# Reading a Nanobody Interface on a Helical Target, One Replacement at a Time

The surface covered here is mostly helical. Greasy side chains sit beside positively charged and polar ones, with a short loop at the edge. It belongs to an HTH rpiR-type domain-containing protein from Bacillales, and the sequence shown may be only one domain of it. Domains of this family are typically found in bacterial transcription regulators.

The binder is a nanobody, a single antibody domain that reaches its target mainly through three loops, CDR1, CDR2 and CDR3. Every structure and every outcome below is computed from modelled complexes; nothing has been measured.

Target sequence: MSICESIKKRFIRLSKGQRRVAQFVLNDPSIVTTKIAAEVGKIAGVSESTVIRFCYAMDFAGYSELQRRMKEDLAYQK

Starting nanobody sequence: QVQLVESGGGLVQPGRSLRLSCAASGYTGRIDLAAWYRQAPGKQRELVASIILADYTIYADSVKGRFTISRDNGKNTVYLQMNSLKPEDTAVYYCNVGAGKYWGQGTQVTVSS

Co-folded model of the target and the binder:
Amino acid sequence: MSICESIKKRFIRLSKGQRRVAQFVLNDPSIVTTKIAAEVGKIAGVSESTVIRFCYAMDFAGYSELQRRMKEDLAYQK
Amino acid sequence: QVQLVESGGGLVQPGRSLRLSCAASGYTGRIDLAAWYRQAPGKQRELVASIILADYTIYADSVKGRFTISRDNGKNTVYLQMNSLKPEDTAVYYCNVGAGKYWGQGTQVTVSS
Repeated sequence: MSICESIKKRFIRLSKGQRRVAQFVLNDPSIVTTKIAAEVGKIAGVSESTVIRFCYAMDFAGYSELQRRMKEDLAYQK
Repeated sequence: QVQLVESGGGLVQPGRSLRLSCAASGYTGRIDLAAWYRQAPGKQRELVASIILADYTIYADSVKGRFTISRDNGKNTVYLQMNSLKPEDTAVYYCNVGAGKYWGQGTQVTVSS
């Protein structure tokens, strides 16, 4: 299951701020692979800690793990 | 094969409204994620509005309260209602379905006195 599919599956259980992060990521996954957590927060209009809590809600240890997993998924996309 | 066709663009005076449509022919299943982007000359393409699942929406700060994204799953069509248009809204508007997988060719919106 791809990261984007996982995000869609869990979407309704996320907090309002985490849903904003999720929706920006689903619209453009490359923001995760090219930007740091603070920049993603700025794009989504939420704090950096909301981005980090989003990662925890997705069962990642933090932003770096989300970033690594997304890079793997996008490199595997054809 | 999936084709996205935007329509509803045009030239209008400031303060007027336009409604953009995006018909997704050949798309199978429900449109779970859709978005409108825009690109003005000399600028990077930016997200304008997005809708996902049970109508969760996000908007760019510059369009909040003026634009409304919606969809009609019976017609596989996504809409962007644009009210109180400003010259700064002048751009080519693109619809996107399937998390960037399918893109339309764009429709021009020009807001000018």

Both chains are numbered sequentially from their first residue, not by an antibody scheme.

On the target, F11, I12, F24, L26 and P29 offer greasy contact, K8, R19 and R20 carry positive charge, and Q23 and N27 can hydrogen-bond. In the starting model, the binder's L33 (CDR1) lies against the target's L26 and N27, while framework residue L47 covers F24. In CDR2, S50 hydrogen-bonds to Q23 and N27, I52, L53 and Y56 gather around F11, and I58 rests on Q23 and F24.

Each step below changes the best design so far. Try to guess each answer before reading it.

## Step 1: A99→R + G100→N

Q: In CDR3, the binder's A99 only grazes the target's L26, and its neighbour G100 has no steady contact. What does a long, positive arginine at 99 do, together with a polar asparagine at 100?

A: The pair is predicted to improve binding, and it is carried forward. R99 now lies against the target's C4, L26 and P29, and its side chain hydrogen-bonds to the backbone of L26. N100 still finds no steady partner. The longer side chain at 99 probably helps by reaching more of the target, though the two replacements are not tested apart.

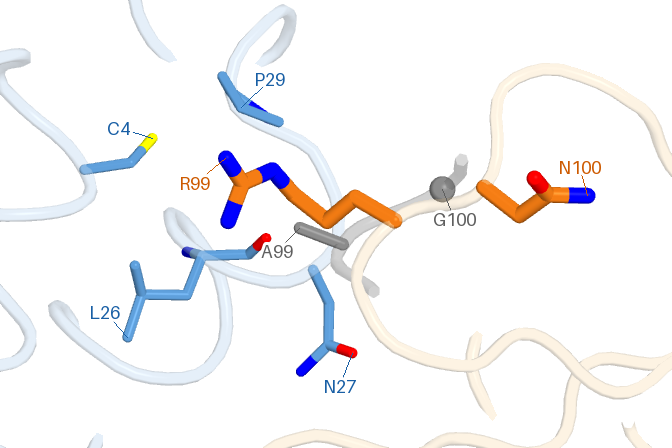
Close-up of A99→R + G100→N, with the old side chains in gray, the new ones in orange and the target's C4, L26, N27 and P29 in blue. Throughout, dashed lines are the polar contacts of just the one model drawn; only those that persist from model to model count as bonds in the text.

## Step 2: D32→E + L33→F

Q: In CDR1 of the best design so far, the binder's D32 forms a salt bridge with the target's K8, and L33 rests on L26. What if D32 becomes the longer acid glutamate and L33 the larger, aromatic phenylalanine?

A: This version is predicted to bind far more weakly, so the best design so far stays. The model no longer settles on a reliable placement, and no new contacts can be read. The negative charge at 32 is kept, so charge alone does not secure this site; the added bulk may be hard to fit. Which replacement matters more is unknown.

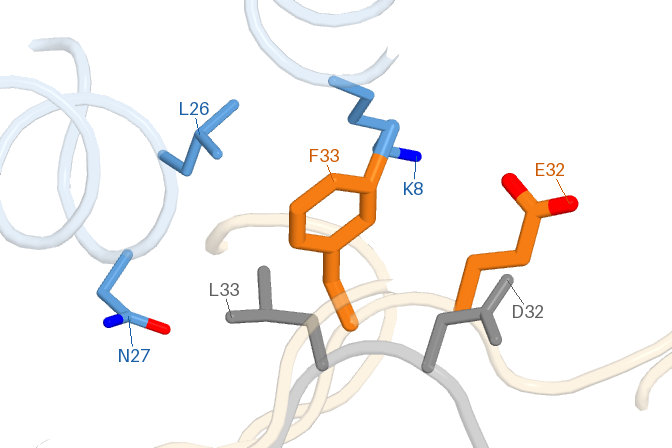
Close-up of D32→E + L33→F, with the target's K8, L26 and N27.

## Step 3: L33→F + S50→L

Q: The binder's L33 again starts against the target's L26. In CDR2, S50 hydrogen-bonds to Q23 through its backbone, and to Q23 and N27 through its side chain. How does the design fare with phenylalanine at 33 and greasy leucine at 50?

A: The predicted effect is strongly negative, and the pair is dropped. The binder's position on the target becomes uncertain. Leucine's side chain cannot hydrogen-bond, so the polar partners Q23 and N27 probably lose a good match, but the larger residue at 33 may share the blame.

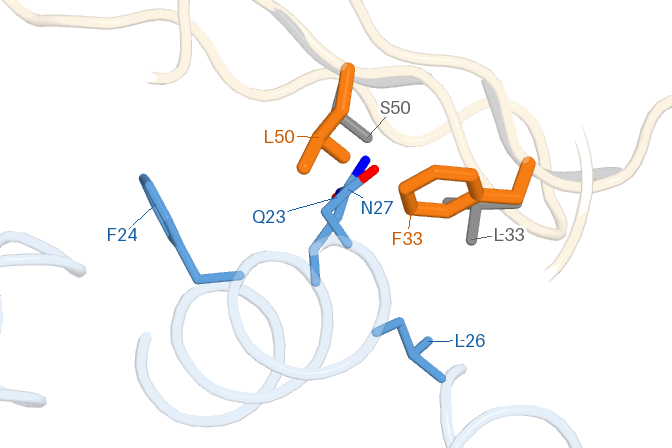
Close-up of L33→F + S50→L, laid onto the earlier design's pose, with the target's Q23, F24, L26 and N27.

## Step 4: T57→K + I58→Q

Q: Later in CDR2, the binder's T57 merely brushes the target's Q23, while I58 rests on Q23 and F24. What follows from a positive lysine at 57 and a polar glutamine at 58?

A: The design is much less likely to bind, by the model, and the best design so far is unchanged. No dependable arrangement of the two proteins emerges. Swapping a greasy side chain for a polar one beside the target's F24 is a plausible cause, although the lysine arrives at the same time.

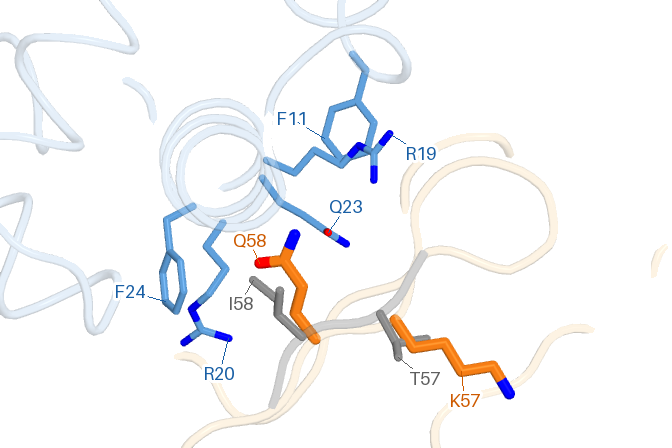
Close-up of T57→K + I58→Q, laid onto the earlier design's pose, with the target's F11, R19, R20, Q23 and F24.

## Step 5: L33→V

Q: Here the binder's L33, which touches the target's L26, is replaced alone. Valine is also greasy, but smaller. Does the trimmed side chain serve as well?

A: It is predicted to impair binding severely, and L33 is kept. The modelled interface loses its definition, leaving no new contact to describe. Valine may fill less of the space beside L26 in this setting, with R99 still in CDR3.

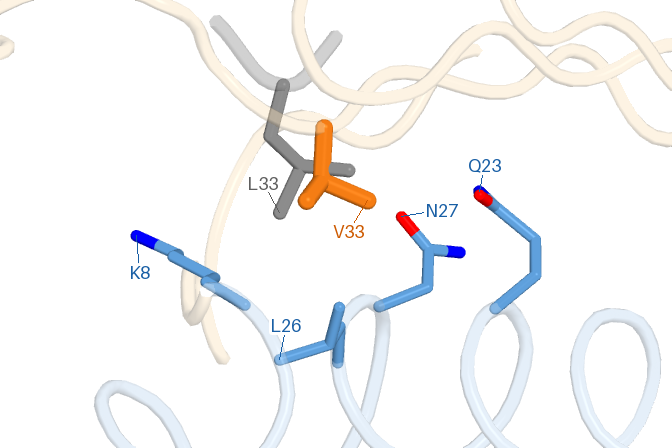
Close-up of L33→V, with the target's K8, Q23, L26 and N27.

## Step 6: I58→Q + R99→L

Q: Glutamine is placed at 58, where the binder's I58 covers the target's Q23 and F24. Leucine also replaces R99, which touches C4, L26 and P29 and hydrogen-bonds to the backbone of L26. What does the combination do?

A: It is predicted to bind far more weakly and is set aside. The model cannot place this version with any assurance. Greasy contact at 58 and a hydrogen-bonding side chain at 99 are given up together, so either loss could contribute.

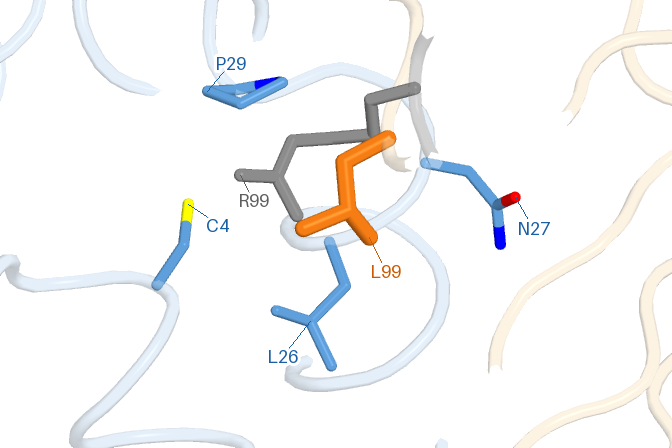
Close-up of R99→L, laid onto the earlier design's pose, with the target's C4, L26, N27 and P29.

## Step 7: R99→E

Q: The binder's R99 touches the target's C4, L26 and P29 and hydrogen-bonds to the backbone of L26. What if its positive charge is reversed with glutamate?

A: The predicted effect is neutral, so the best design so far keeps R99. E99 still touches C4 and now forms a salt bridge with the target's K8, but its contacts with L26 and P29 are gone. The gain in charge pairing probably offsets the lost contact.

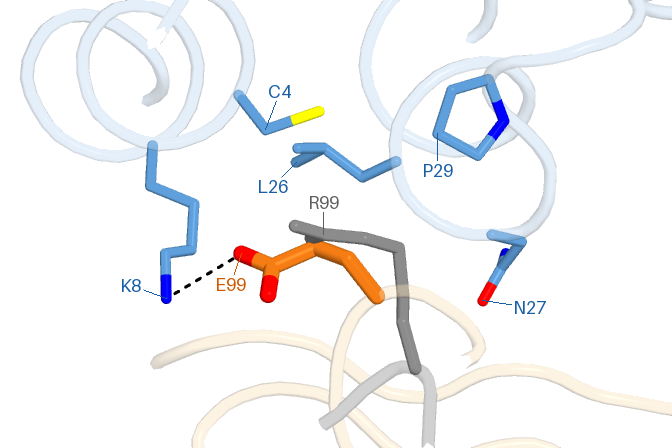
Close-up of R99→E, with the target's C4, K8, L26, N27 and P29.

## Step 8: D32→N + S50→N

Q: The binder's D32 pairs with the target's K8, and S50 hydrogen-bonds to Q23 and N27. Asparagine goes in at both positions: uncharged at 32, larger but still polar at 50. Where does that leave the design?

A: Binding is predicted to be much weaker, and neither replacement is retained. The interface can no longer be modelled dependably. Asparagine lacks the negative charge that attracts K8, which is a likely part of the problem, but the extra size at 50 cannot be ruled out.

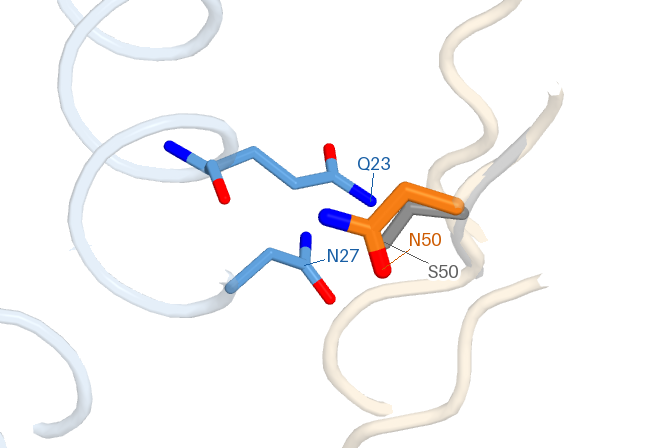
Close-up of S50→N, laid onto the earlier design's pose, with the target's Q23 and N27.

## Step 9: A34→L

Q: The binder's A34, in CDR1, makes only marginal contact with the target's N27. What does a larger, greasy leucine do there?

A: This replacement is predicted to impair binding, and A34 stays. The placement turns unreliable, so whether leucine touches anything useful is unclear. A likely reason is size: the bigger side chain may crowd a spot that suits alanine.

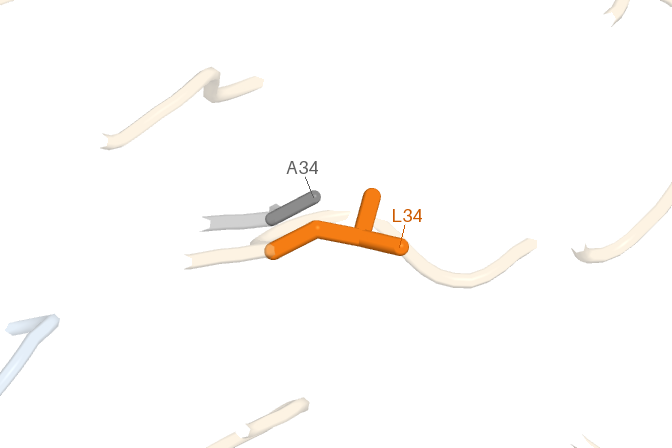
Close-up of A34→L, with no target residue close enough to be drawn.

## Step 10: L33→Y + S50→L

Q: Tyrosine, aromatic and partly polar, replaces the binder's L33 beside the target's L26. Leucine replaces S50, which hydrogen-bonds to Q23 and N27. Is this a better match?

A: The model says no, by a wide margin, and the best design so far is unaltered. Again, no trustworthy contacts come out. As with the earlier pair at these positions, bulk at 33 and lost hydrogen bonding at 50 are both plausible causes, and the test does not separate them.

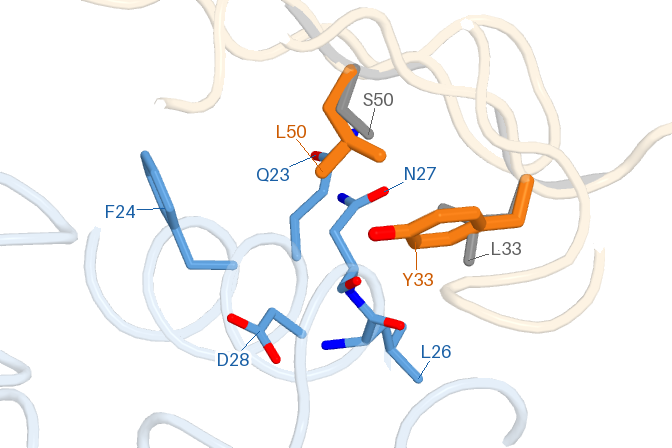
Close-up of L33→Y + S50→L, laid onto the earlier design's pose, with the target's Q23, F24, L26, N27 and D28.

## Step 11: D32→K + Y59→D

Q: The binder's D32 forms its salt bridge with the target's K8, while Y59, in CDR2, has no steady target contact. What happens with lysine at 32 and aspartate at 59?

A: The pair is predicted to bind far more weakly and goes no further. The model loses a clear view of how the proteins meet. Lysine would set positive charge near the positive K8, so repulsion is a reasonable suspect; the part played by Y59→D remains unknown.

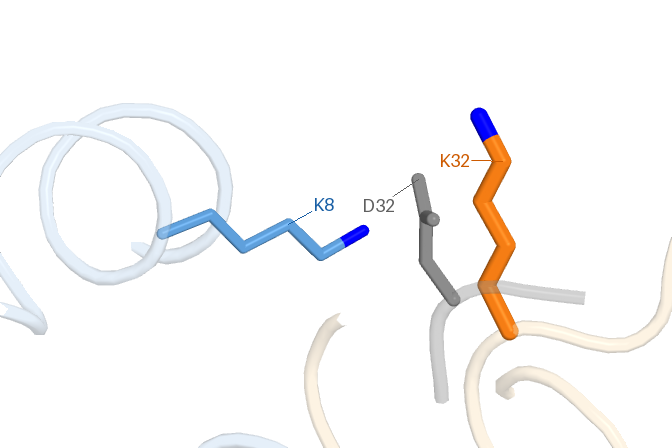
Close-up of D32→K, with the target's K8.

## Step 12: I52→L + R99→A

Q: The binder's I52 lies against the target's F11 and Q23, and R99 covers C4, L26 and P29 while hydrogen-bonding to L26. What if I52 becomes leucine, equally greasy but differently shaped, and R99 shrinks to alanine?

A: The predicted effect is strongly negative, and both original residues remain. No firm contacts survive in the model. Alanine surely reaches less than arginine, yet the starting design also has alanine at 99, so the changed shape at 52 may matter too.

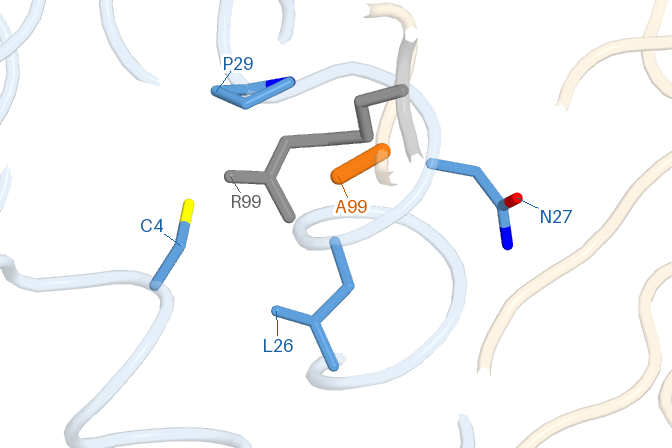
Close-up of R99→A, laid onto the earlier design's pose, with the target's C4, L26, N27 and P29.

## Step 13: R99→S

Q: Once more the binder's R99, which touches the target's C4, L26 and P29 and hydrogen-bonds to the backbone of L26, is replaced alone. Serine is short and uncharged but can hydrogen-bond. Can it stand in for arginine?

A: It performs about equally in the predictions, so the best design so far does not change. S99 keeps a side-chain hydrogen bond to the backbone of L26 and still touches P29. Elsewhere, the binder's N100 gains a hydrogen bond to the target's D28, while L47 loses its contact with N27. These gains and losses probably balance.

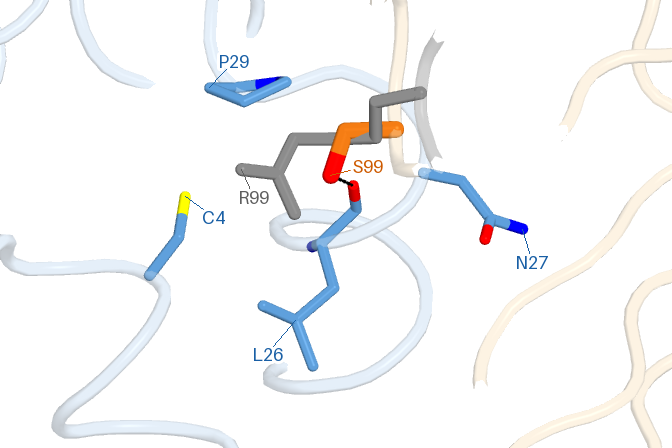
Close-up of R99→S, with the target's C4, L26, N27 and P29.

## Step 14: L33→V + R99→E

Q: Two replacements already seen singly now meet. The binder's L33 touches the target's L26; R99 touches C4, L26 and P29 and hydrogen-bonds to the L26 backbone. What do valine and glutamate do together?

A: The pair is predicted to bind far more tightly, and becomes the best design so far. V33 still rests on L26. E99 forms a salt bridge with the target's K8 and touches C4, K8 and L26, despite sitting near the like-charged E5. The binder's L53 also reaches K8, and N100 hydrogen-bonds to D28, while L47 loses N27 and Y56 loses R19. Opposite charges at E99 and K8 likely help, but neither replacement is predicted to be a gain alone, so the benefit appears to depend on the combination.

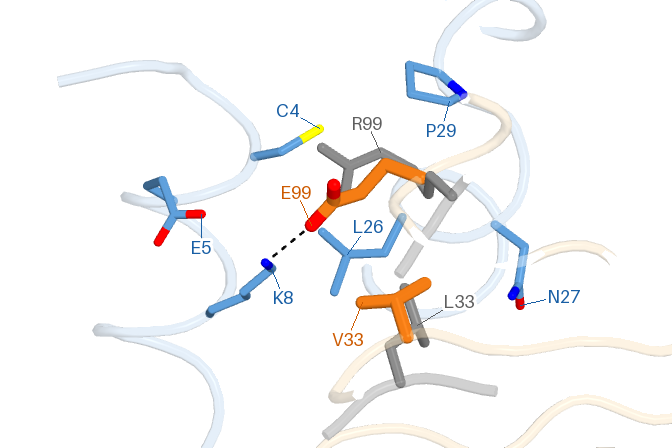
Close-up of L33→V + R99→E, with the target's C4, E5, K8, L26, N27 and P29.

## Step 15: A54→K

Q: The binder's A54, in CDR2, has no steady contact with the target. What does a long, positive lysine do at this position?

A: It is predicted to impair binding severely, so A54 is kept. The model stops giving a dependable interface. With no contact at 54 to lose, the known contacts do not explain the size of the drop.

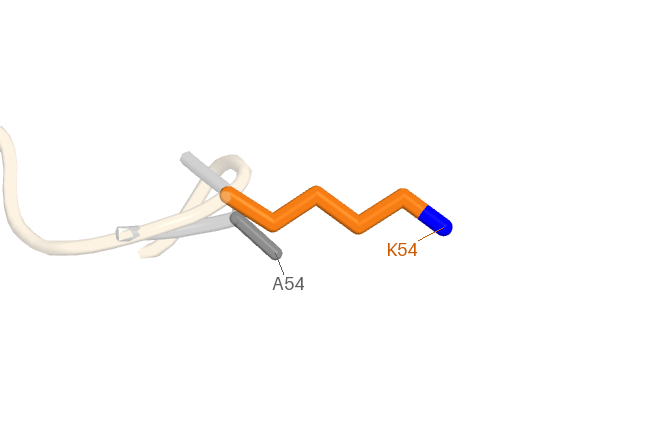
Close-up of A54→K, laid onto the earlier design's pose, with no target residue close enough to be drawn.

## Step 16: I51→Y

Q: The binder's I51, also in CDR2, comes only marginally near the target's Q23. Could the larger, aromatic tyrosine make more of the position?

A: By the model, the design becomes much less likely to bind, and I51 remains. The predicted placement is too uncertain to show what tyrosine touches. Its greater size may disturb the surrounding loop, but that is only an inference.

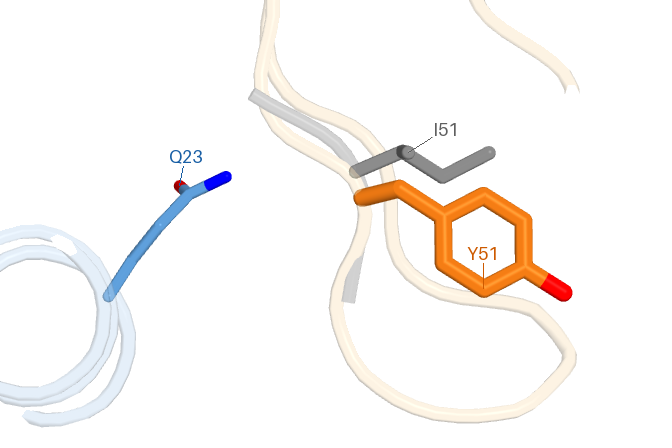
Close-up of I51→Y, with the target's Q23.

## Step 17: N100→G

Q: In the best design so far, the binder's N100 hydrogen-bonds to the target's D28. Glycine has no side chain to do this. What does the replacement change?

A: Binding is predicted to improve, and G100 is carried forward. The bond to D28 goes, but the backbone at G100 now hydrogen-bonds with the backbone of the target's N27. Around the same residue, the binder's V33 and A35 make contact and the backbone of A34 adds a hydrogen bond. Glycine's small size probably permits a closer approach.

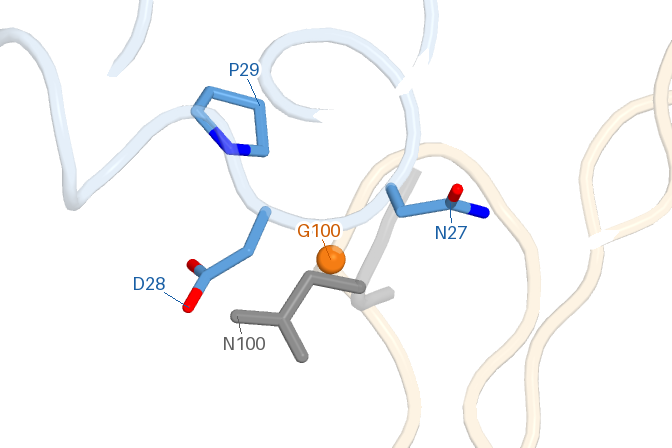
Close-up of N100→G, with the target's N27, D28 and P29.

## Step 18: I58→V

Q: The binder's I58 now touches the target's R20, Q23 and F24. Valine is just as greasy but slightly smaller. Does it do the same work?

A: It is predicted to bind far more weakly, and I58 stays. V58 still touches Q23 and F24 but no longer R20. The smaller side chain probably covers less of the target, though that one lost contact seems a thin explanation for so large a drop.

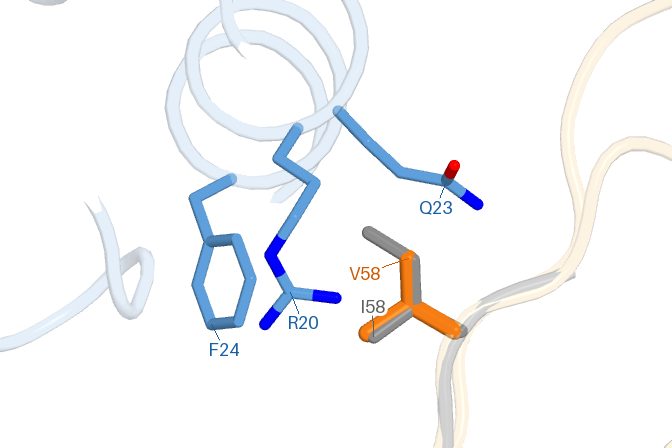
Close-up of I58→V, with the target's R20, Q23 and F24.

## The design that emerges

The overall best is the design from step 17. Compared with the start, it carries L33→V and A99→E, with G100 back to its original glycine, and it is predicted to bind far more tightly.

Final nanobody sequence: QVQLVESGGGLVQPGRSLRLSCAASGYTGRIDVAAWYRQAPGKQRELVASIILADYTIYADSVKGRFTISRDNGKNTVYLQMNSLKPEDTAVYYCNVGEGKYWGQGTQVTVSS

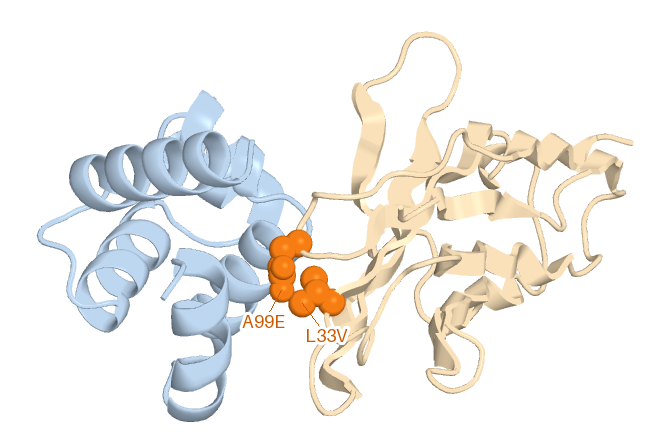
The whole final complex, with the target in pale blue, the binder in pale orange and the side chains that differ from the start as orange spheres.

## What this target wants from a binder

The predictions favor negative charge facing the target's K8. In the final model, the binder's D32 and E99 both pair with it. Every replacement of D32 fares far worse, even glutamate, but always alongside another replacement, so the case for aspartate is suggestive. Position 99 is more tolerant: arginine, serine and glutamate score alike beside L33, and glutamate stands out only with V33.

Near the target's L26 and N27, the predictions favor compact residues: valine at 33, alanine at 34 and 35, glycine at 100. Valine's advantage is seen only with E99; beside R99, leucine is preferred. Aromatic residues at 33 do badly, though only in pairs.

Against Q23 and N27, a small hydrogen-bonding serine at 50 looks best, with leucine and asparagine both failing in combinations. Around F11, the final design keeps greasy I52 and L53 and aromatic Y56. Only I52 is tested, and only in a pair. L47, never varied, covers F24. I58 touches F24, Q23 and R20, and even valine is a poor substitute.

What the predictions advise against is polarity at 58, positive charge at 32, and added bulk at 34, 51 or 54, even where the original residue hardly meets the target. The evidence at 58 and 32 is less direct, since those polar and positive replacements were only tried in pairs. The broader lesson is to retest a replacement when its neighbours change: valine at 33 looks poor in one setting and belongs to the best design in another.